Mutating a minibinder against a GreAB transcription elongation factor

The target was a GreAB transcription elongation factor from an unclassified member of the Elusimicrobiota, and the sequence used may be just one domain of it. The binding site was largely a surface of loops, with aromatic and aliphatic side chains bordered by charged ones. The binder was a 68-residue miniprotein that approached it with two helices.

Target sequence: MSRAFIKEDGPGNDDLPERPLSPEPNYVTPRGLAMLRERARELAALRQELKKASDDPLAAGKLKETERDLRYASARVESALLVDNAGRDASDVLFGAVVEARDADGAVHRFSIVGQDEADAASDRLSWTSPLARALFGSKAGDTVVWPREEGERTLEIVKVSYPPNT

Starting binder sequence: QYFSQEMIDEILALIREYKKEIRDLRKKAKEGKDKEEAAKELEETGLDYFIAAQILLYMQQQRSKQAQ

Backbone model:
Amino acid sequence: MSRAFIKEDGPGNDDLPERPLSPEPNYVTPRGLAMLRERARELAALRQELKKASDDPLAAGKLKETERDLRYASARVESALLVDNAGRDASDVLFGAVVEARDADGAVHRFSIVGQDEADAASDRLSWTSPLARALFGSKAGDTVVWPREEGERTLEIVKVSYPPNT
Amino acid sequence: QYFSQEMIDEILALIREYKKEIRDLRKKAKEGKDKEEAAKELEETGLDYFIAAQILLYMQQQRSKQAQ
């Protein structure tokens, strides 16, 4: 790739956007809190390694990104509000629930309701603030909920609600 | 602050009542002659539901904190 297609990566990239902090309460699962703490540790270690090469423009740019991400992770650890429902014998969808739901095509989805930093669409981990998590919250097995999607609403039938233990 | 299981169950019962109302209002907002009024009530009831859900989440967070 030519130099003309690469953004300036040098030490002068001082306007790197700060990662916004959500105004919502920072509820986390036990797994989510552990992951945030591990992420902060990893970023702190990476920062130290990048400081050793701070005269390299590529490392200086990565250092700024690492420090931005470390500020975010640290703030999220500090503001974390643990909600531990692991192993709970409850039938209602609450924070930390694993929800098995069947869509109209017969496909079974397994959603987890988790904190904002734990969200991951690839593993069906839903932020508790998302429209789908809101639609699921308070439901029981046998209930039907509307999955609010940009492509159009879909119906989900709740098959099972569970709270796996922390093992 | 400590919240009993009875208090949590009362909020859960309230949440279930709001979800029932939301289902009824969604039907009215799609079918009824008063679509715009039902849609406004749906937004209001949806907010009430969300507030109740956040209260429940707060209560559970407080119980988790006290169990530590």
């Amino acid at each position: 790739m030519s130099r003309a297609f690469i953004k300036e990566d040098g030490p002068g990239n001082d306007d790197l956007p700060e990662r916004p902090l959500s105004p919502e309460p920072n509820y986390v699962t036990p797994r989510g809190l552990a992951m945030l703490r591990e992420r902060a540790r990893e970023l702190a270690a990476l920062r130290q390694e990048l400081k050793k090469a701070s005269d390299d423009p590529l490392a200086a740019g990565k250092l700024k990104e690492t420090e931005r991400d470390l500020r975010y992770a640290s703030a999220r650890v500090e503001s974390a509000l643990l909600v531990d429902n692991a192993g709970r014998d409850a039938s209602d969808v609450l924070f930390g629930a694993v929800v098995e739901a069947r869509d109209a095509d017969g496909a079974v989805h397994r959603f987890s309701i988790v904190g904002q930093d734990e969200a991951d669409a690839a593993s069906d981990r839903l932020s508790w603030t998302s429209p789908l998590a809101r639609a699921l919250f308070g439901s029981k097995a046998g209930d039907t909920v509307v999955w609010p999607r940009e492509e159009g609403e879909r119906t989900l039938e709740i098959v099972k609600v569970s709270y796996p233990p922390n093992t | 602050q400590y919240f009993s299981q009875e208090m949590i169950d009362e909020i859960l019962a309230l949440i279930r009542e709001y979800k029932k109302e939301i289902r009824d209002l969604r039907k009215k907002a799609k079918e009824g002659k008063d679509k715009e009024e039902a849609a406004k009530e749906l937004e209001e009831t949806g907010l009430d539901y969300f507030i109740a859900a956040q209260i429940l989440l707060y209560m559970q967070q407080q119980r988790s904190k006290q169990a530590q």

Every structure and binding effect described here was computed, and however plausible, none was measured. Each mutant was made from, and compared with, the best design up to that point, called the parent sequence. Mutations always refer to the binder.

The first mutation was Leu56Val, in the second helix, where leucine rested against the target's Phe137. Predicted binding was improved. Valine kept that contact, the binder's Ile15 also reached Phe137, and the binder's Arg63 no longer sat close to the target's Arg88, a like charge. The shorter side chain may have let both helices settle around the ring. This mutant became the parent sequence.

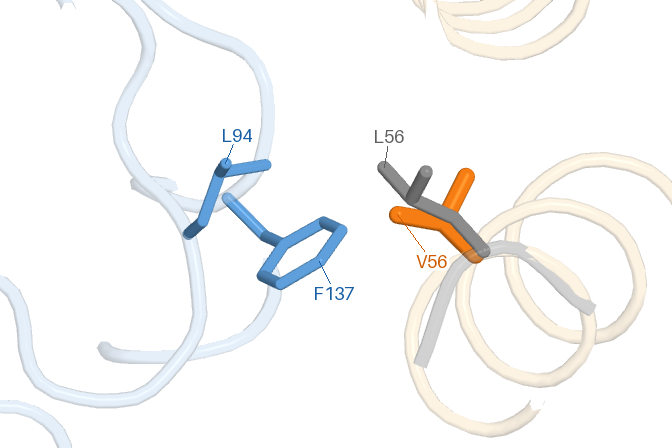
Leu56Val beside the target's Leu94 and Phe137, with the old side chain in gray, the new one in orange and target residues in blue. Dashes in these pictures mark polar contacts in a single prediction; the description keeps to bonds found in a majority of the models.

Gln61Arg, further along that helix, replaced a glutamine lying against the target's Tyr27, Leu81 and Val83. Predicted binding was greatly reduced, and the binder could not be placed reliably. A long, charged side chain probably fitted poorly among these mostly nonpolar neighbors. Gln61 was retained.

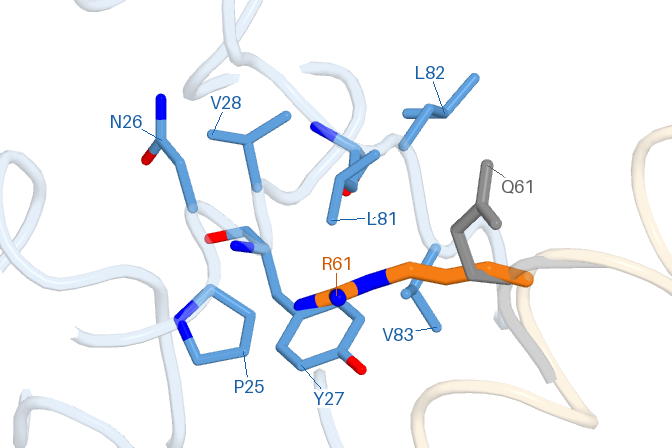
Gln61Arg overlaid on the parent's pose, near the target's Tyr27, Leu81 and Val83.

Ala53Met changed a small second-helix residue that touched only the target's Phe137. The modelled interface improved. Methionine reached the target's Trp128 and Arg134 as well as Phe137, suggesting that its flexible, nonpolar chain filled space that alanine had left empty. The mutation was carried forward.

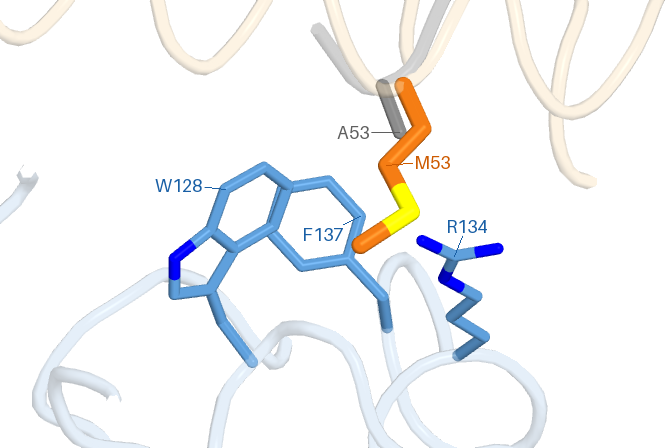
Ala53Met with the target's Trp128, Arg134 and Phe137.

Phe50Ile, Val56Tyr and Leu57Phe were made together in the second helix. On the target, Phe50 had contacted Arg134, Val56 had contacted Phe137, and Leu57 had nestled among Tyr27, Phe95, Trp128 and Phe137. The combination was predicted to be strongly deleterious and gave no dependable pose. Two added rings may have overcrowded the aromatic patch, although no single mutation could be blamed. All three were dropped.

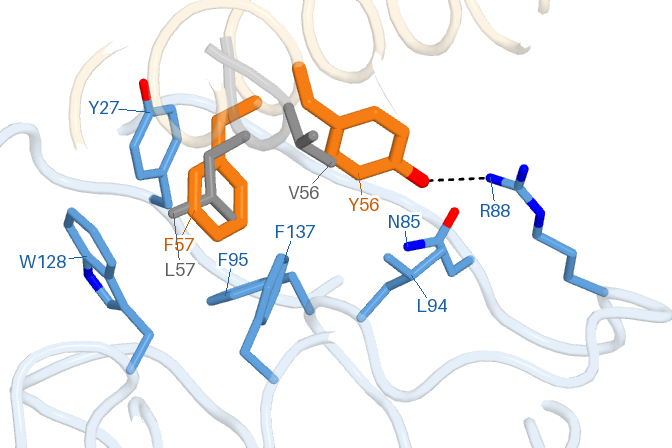
Leu57Phe and Val56Tyr near the target's Tyr27, Leu94, Phe95, Trp128 and Phe137.

Ser64Asp lay near the end of the second helix, where serine touched the target's Val83 and hydrogen-bonded to the backbone of its Asp84. The modelled interface deteriorated sharply. Aspartate only grazed Asp84, and the binder's Leu57 lost contact with the target's Phe137. A carboxylate cannot donate a hydrogen bond as a hydroxyl can, and here it probably also repelled Asp84. Serine stayed.

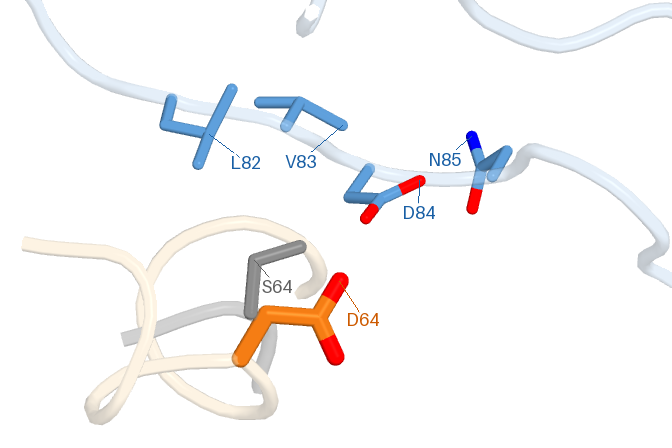
Ser64Asp beside the target's Leu82, Val83, Asp84 and Asn85.

The next mutant combined Arg16Thr and Lys19Ile in the first helix with Met53Ile. Arg16 had formed a salt bridge with the target's Asp92, while lying near its like-charged Lys140. Lys19 had hydrogen-bonded to the target's Ser139 and the backbone of Ala135 and Phe137, and Met53 had contacted Trp128, Arg134 and Phe137. Predicted binding was much reduced, with no trustworthy pose. Losing the polar anchors, shortening residue 53, or both could have been responsible. The parent sequence was kept.

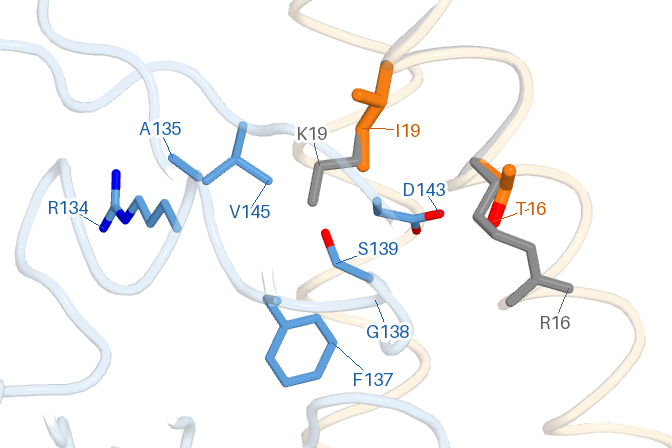
Lys19Ile and Arg16Thr overlaid on the parent's pose, near the target's Ala135, Phe137, Ser139 and Asp143.

Gly46Ile, Leu57Ile and Gln61Ala all fell in the second helix. Gly46 had no consistent target contact, Leu57 sat among the target's Tyr27, Phe95, Trp128 and Phe137, and Gln61 touched its Tyr27, Leu81 and Val83. Together they were predicted to be beneficial. Ile57 kept the same aromatic partners, Ala61 touched only Tyr27, and Ile46 made no lasting contact. Elsewhere, the binder's Arg16 came to rest against the target's Lys140, and its Gln60 left the target's Leu94. Compact nonpolar side chains may have suited this face, but the contacts did not reveal which mutation helped. All three entered the parent sequence.

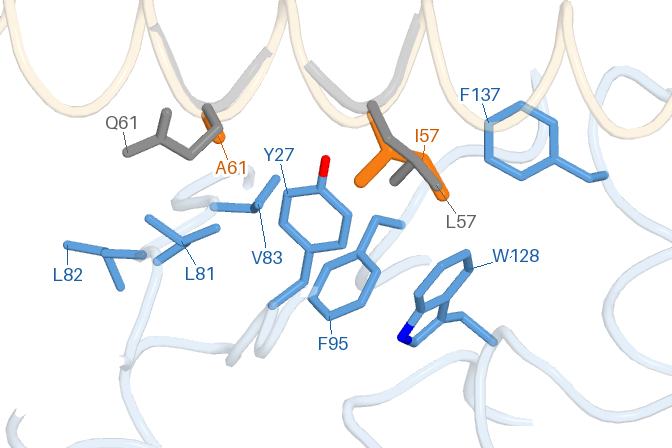
Leu57Ile and Gln61Ala with the target's Tyr27, Val83, Phe95, Trp128 and Phe137.

Ser64Met again replaced the serine that bonded to the backbone of the target's Asp84. Predicted binding was reduced. Methionine lay against Asp84 without a hydrogen bond. Since aspartate had also lost that bond, the hydroxyl appeared to matter, and Ser64 was retained.

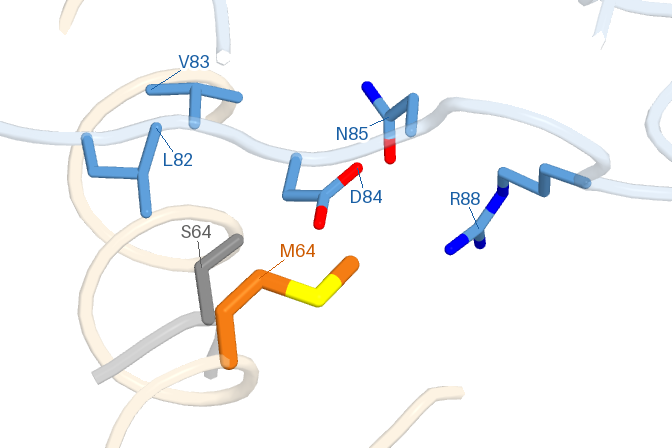
Ser64Met near the target's Leu82, Val83, Asp84 and Arg88.

Ile57Trp altered the residue surrounded by the target's Tyr27, Phe95, Trp128 and Phe137. It was predicted to be highly deleterious, leaving the binder's position uncertain. An aromatic pocket does not necessarily welcome another ring, and this one probably had room for leucine or isoleucine but not for an indole. The mutation was discarded.

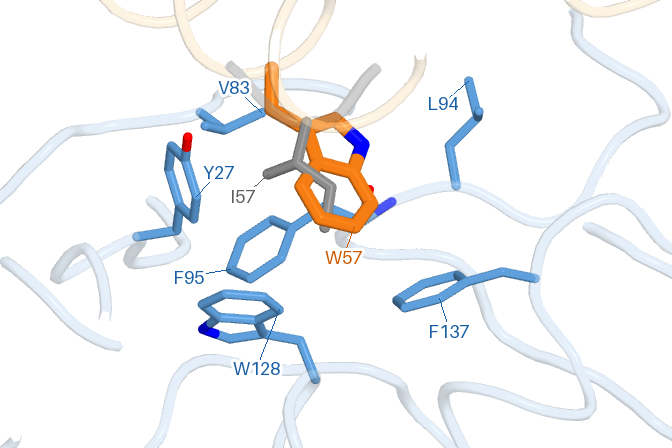
Ile57Trp among the target's Tyr27, Phe95, Trp128 and Phe137.

Arg23Tyr, Met53Phe and Gln68Glu were tested together. Arg23, in the first helix, had no regular target partner, Met53 lay against the target's Trp128, Arg134 and Phe137, and the terminal Gln68 brushed its Leu82. The modelled interface deteriorated. Tyr23 reached the target's Val146, Phe53 kept methionine's partners, and Glu68 made no stable contact. A rigid ring may have fitted less well at position 53, but the contacts offered no clear explanation. None was kept.

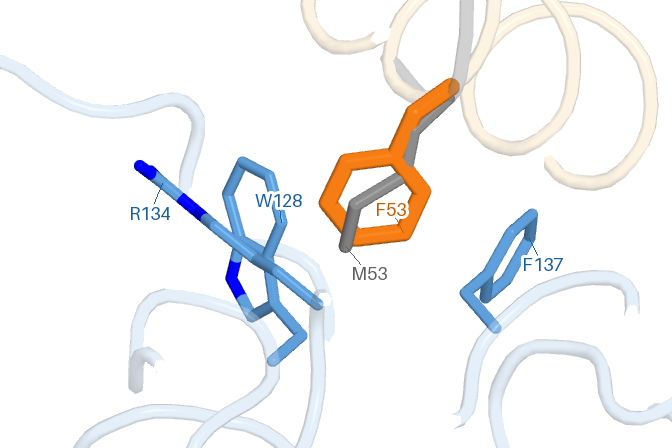
Met53Phe with the target's Trp128, Arg134 and Phe137.

Tyr49Gln, in the second helix, replaced a tyrosine that leaned on the target's Arg134 and hydrogen-bonded to the backbone of Arg134 and Phe137. Predicted binding was improved. Glutamine kept only the backbone bond to Arg134. The binder's Phe50 gained contact with the target's Trp128, although its Arg63 again approached the target's Arg88. A slimmer polar residue may have allowed its neighbors to pack better. Gln49 was carried forward.

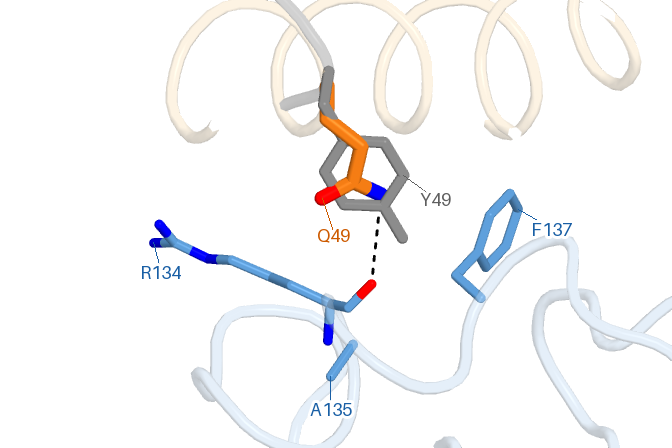
Tyr49Gln beside the target's Arg134, Ala135 and Phe137.

Gln49Ser, Phe50Met and Ile57Lys then changed three second-helix contacts at once. On the target, Gln49 had bonded to the Arg134 backbone, Phe50 had touched Trp128, Thr129 and Arg134, and Ile57 had occupied the aromatic pocket. The modelled interface deteriorated severely, and no convincing pose emerged. Burying a lysine charge was a plausible cause, though the other mutations may have contributed. The parent sequence stood.

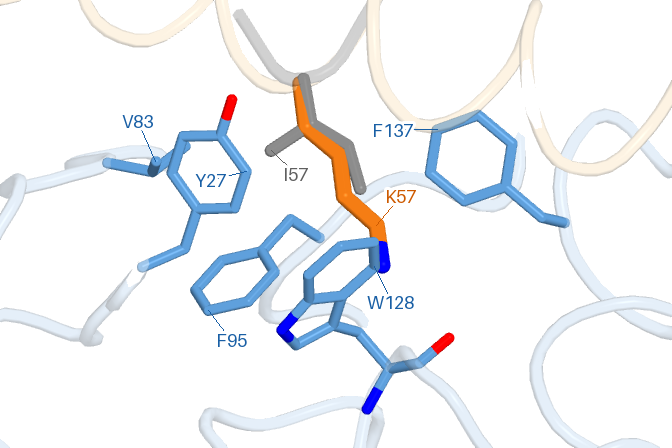
Ile57Lys overlaid on the parent's pose, among the target's Tyr27, Phe95, Trp128 and Phe137.

Tyr58Val affected a second-helix residue that only skimmed the target's Tyr27. It was predicted to be deleterious. Valine made the same marginal contact, so the interface did not account for the result. Valine's weaker preference for helices was one possibility. Tyr58 remained.

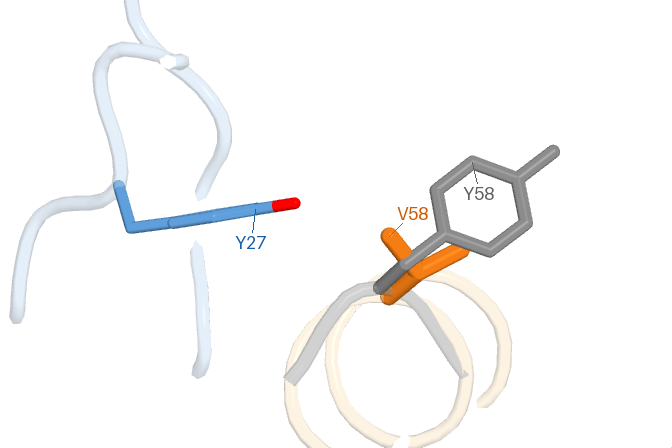
Tyr58Val near the target's Tyr27.

Ile22Glu, Gln54His and Ser64Thr spanned both helices. Ile22 had no persistent target contact, Gln54 touched the target's Trp128, and Ser64 bonded to the backbone of its Asp84. Predicted binding was improved. Glu22 formed a salt bridge with the target's Arg134, and His54 touched Pro25 as well as Trp128. Thr64 kept the backbone bond while also packing against Leu82 and Asp84.

The surroundings shifted too. The binder's Lys19 traded its bond to the target's Ser139 for one to the Arg134 backbone, which the binder's Gln49 released. Its Lys19 and Arg26 now lay near the positive charge of Arg134, while its Arg63 left the target's Arg88. Glutamate may have offset that cluster of positive charge, but the gain could be assigned only to the whole set, which became the parent sequence.

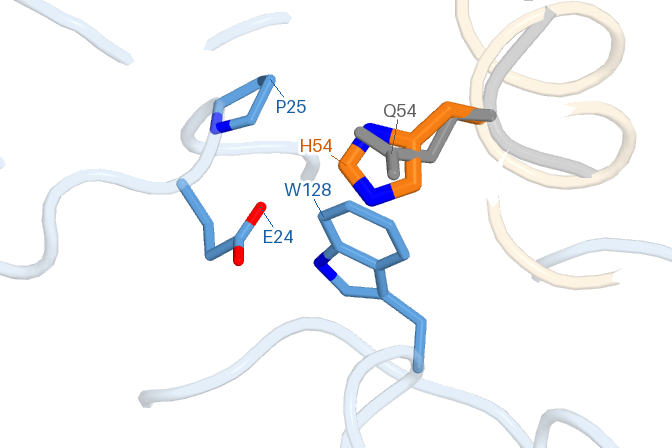
Gln54His with the target's Glu24, Pro25 and Trp128.

Gln60Asn shortened a second-helix residue that rested on the target's Leu94. Predicted binding was essentially unchanged. Asparagine made only glancing contacts with the target's Val83, Asn85, Arg88 and Leu94, suggesting that the Leu94 contact contributed little. Gln60 was retained.

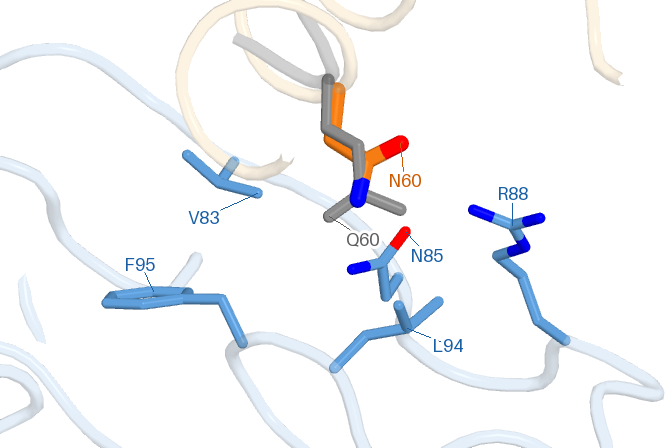
Gln60Asn near the target's Val83, Asn85, Arg88 and Leu94.

Gln60Asn was next combined with Ile8Val and Phe50Thr. Ile8, in the first helix, had no regular target contact, while Phe50 touched the target's Arg134 and Gln60 its Leu94. The set was predicted to be neutral. Val8 stayed clear of the target, and Thr50 and Asn60 touched it only lightly. The binder's Arg23 gained a bond to the backbone of the target's Thr144, and its Met53 lost contact with the target's Ala133. The ring at position 50 seemed dispensable in this setting, but the mutant was not adopted.

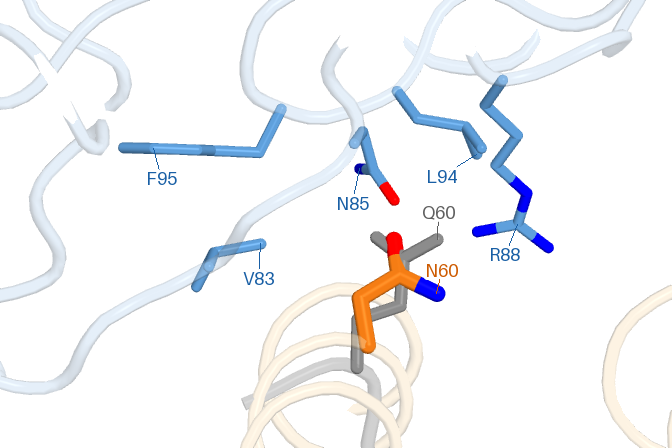
Gln60Asn in the triple mutant, with the target's Val83, Asn85, Arg88 and Leu94.

Another mutant joined Gln60Asn, at the contact with the target's Leu94, to Glu37Leu and Ala39Arg, at second-helix positions with no consistent target partners. The modelled interface neither improved nor deteriorated appreciably. Leu37 and Arg39 remained away from the target, which probably explained their tolerance, and Asn60 again made faint contacts. The bond from the binder's Arg23 to the target's Thr144 backbone reappeared. The parent sequence was kept.

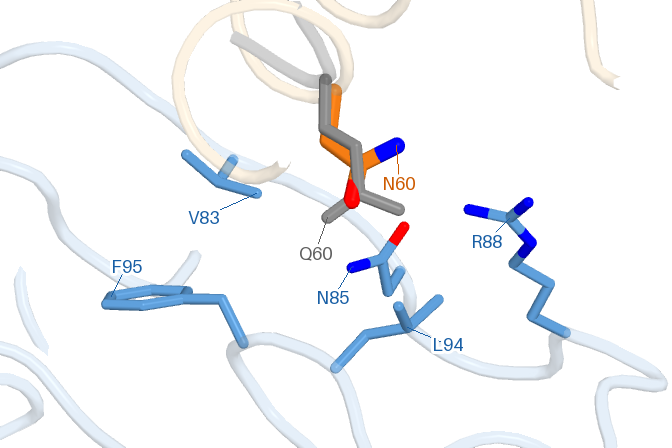
Gln60Asn in this combination, beside the target's Val83, Asn85, Arg88 and Leu94.

Ile51Lys changed a second-helix residue that did not regularly touch the target. Predicted binding was about the same. Lysine also made no lasting contact, so its charge was probably accommodated outside the interface. The binder's Arg23 bonded to the target's Thr144 backbone here too, again without evident benefit. Ile51 stayed.

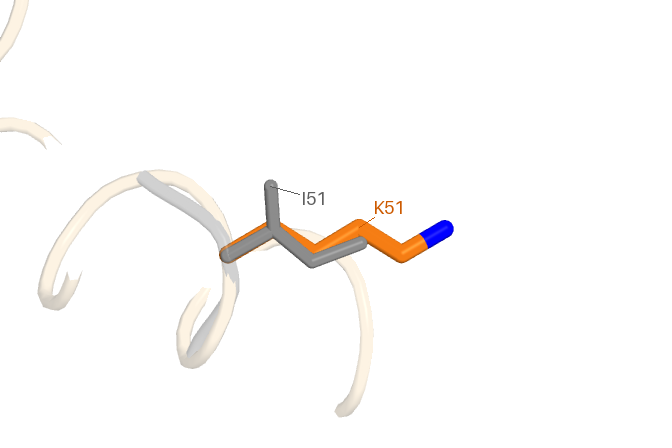
Ile51Lys, with no target residue close enough to be drawn.

The best design was therefore the parent sequence carrying Ile22Glu, Gly46Ile, Tyr49Gln, Ala53Met, Gln54His, Leu56Val, Leu57Ile, Gln61Ala and Ser64Thr. Its predicted binding was greatly improved over the start, and its interface was modelled with confidence.

Final binder sequence: QYFSQEMIDEILALIREYKKEERDLRKKAKEGKDKEEAAKELEETILDQFIAMHIVIYMQAQRTKQAQ

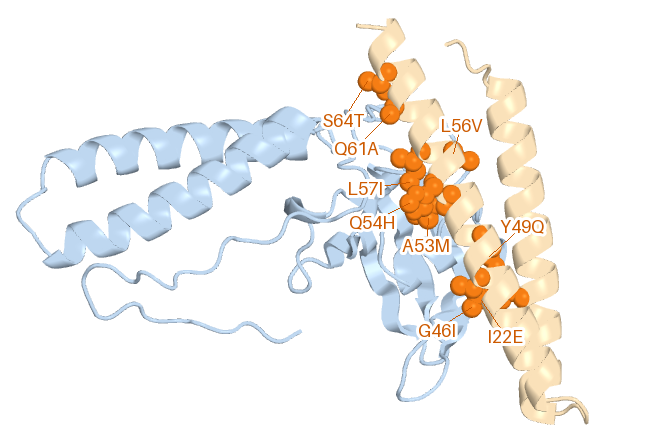
The whole final complex, with the target in pale blue, the binder in pale orange and side chains that differ from the start as orange spheres.

The predictions favored a closely fitted nonpolar core against the target's Tyr27, Phe95, Trp128 and Phe137. On the binder, that meant flexible methionine at 53, compact valine at 56 and a medium-sized aliphatic residue at 57, supported by Ile15. Histidine at 54 and alanine at 61 suited the edges, though each arrived with other mutations.

Around the core, the predictions favored a small hydroxyl side chain at binder position 64 for the target's Asp84 backbone, and glutamine over tyrosine at 49. In the final model, the binder's Glu22, Ile46, Gln49 and Phe50 surrounded the target's Arg134. Its Lys19 bonded to the target backbone there, its Arg16 paired with the target's Asp143, and its Arg26 and Lys30 paired with the target's Glu153. Position 60 tolerated asparagine, and positions away from the target offered some freedom.

The clearest things to avoid, according to the predictions, were tryptophan at binder position 57, arginine at 61, aspartate or methionine at 64, and valine at 58. Combined mutants also cautioned against adding rings or a charge to the core, or removing Arg16 and Lys19.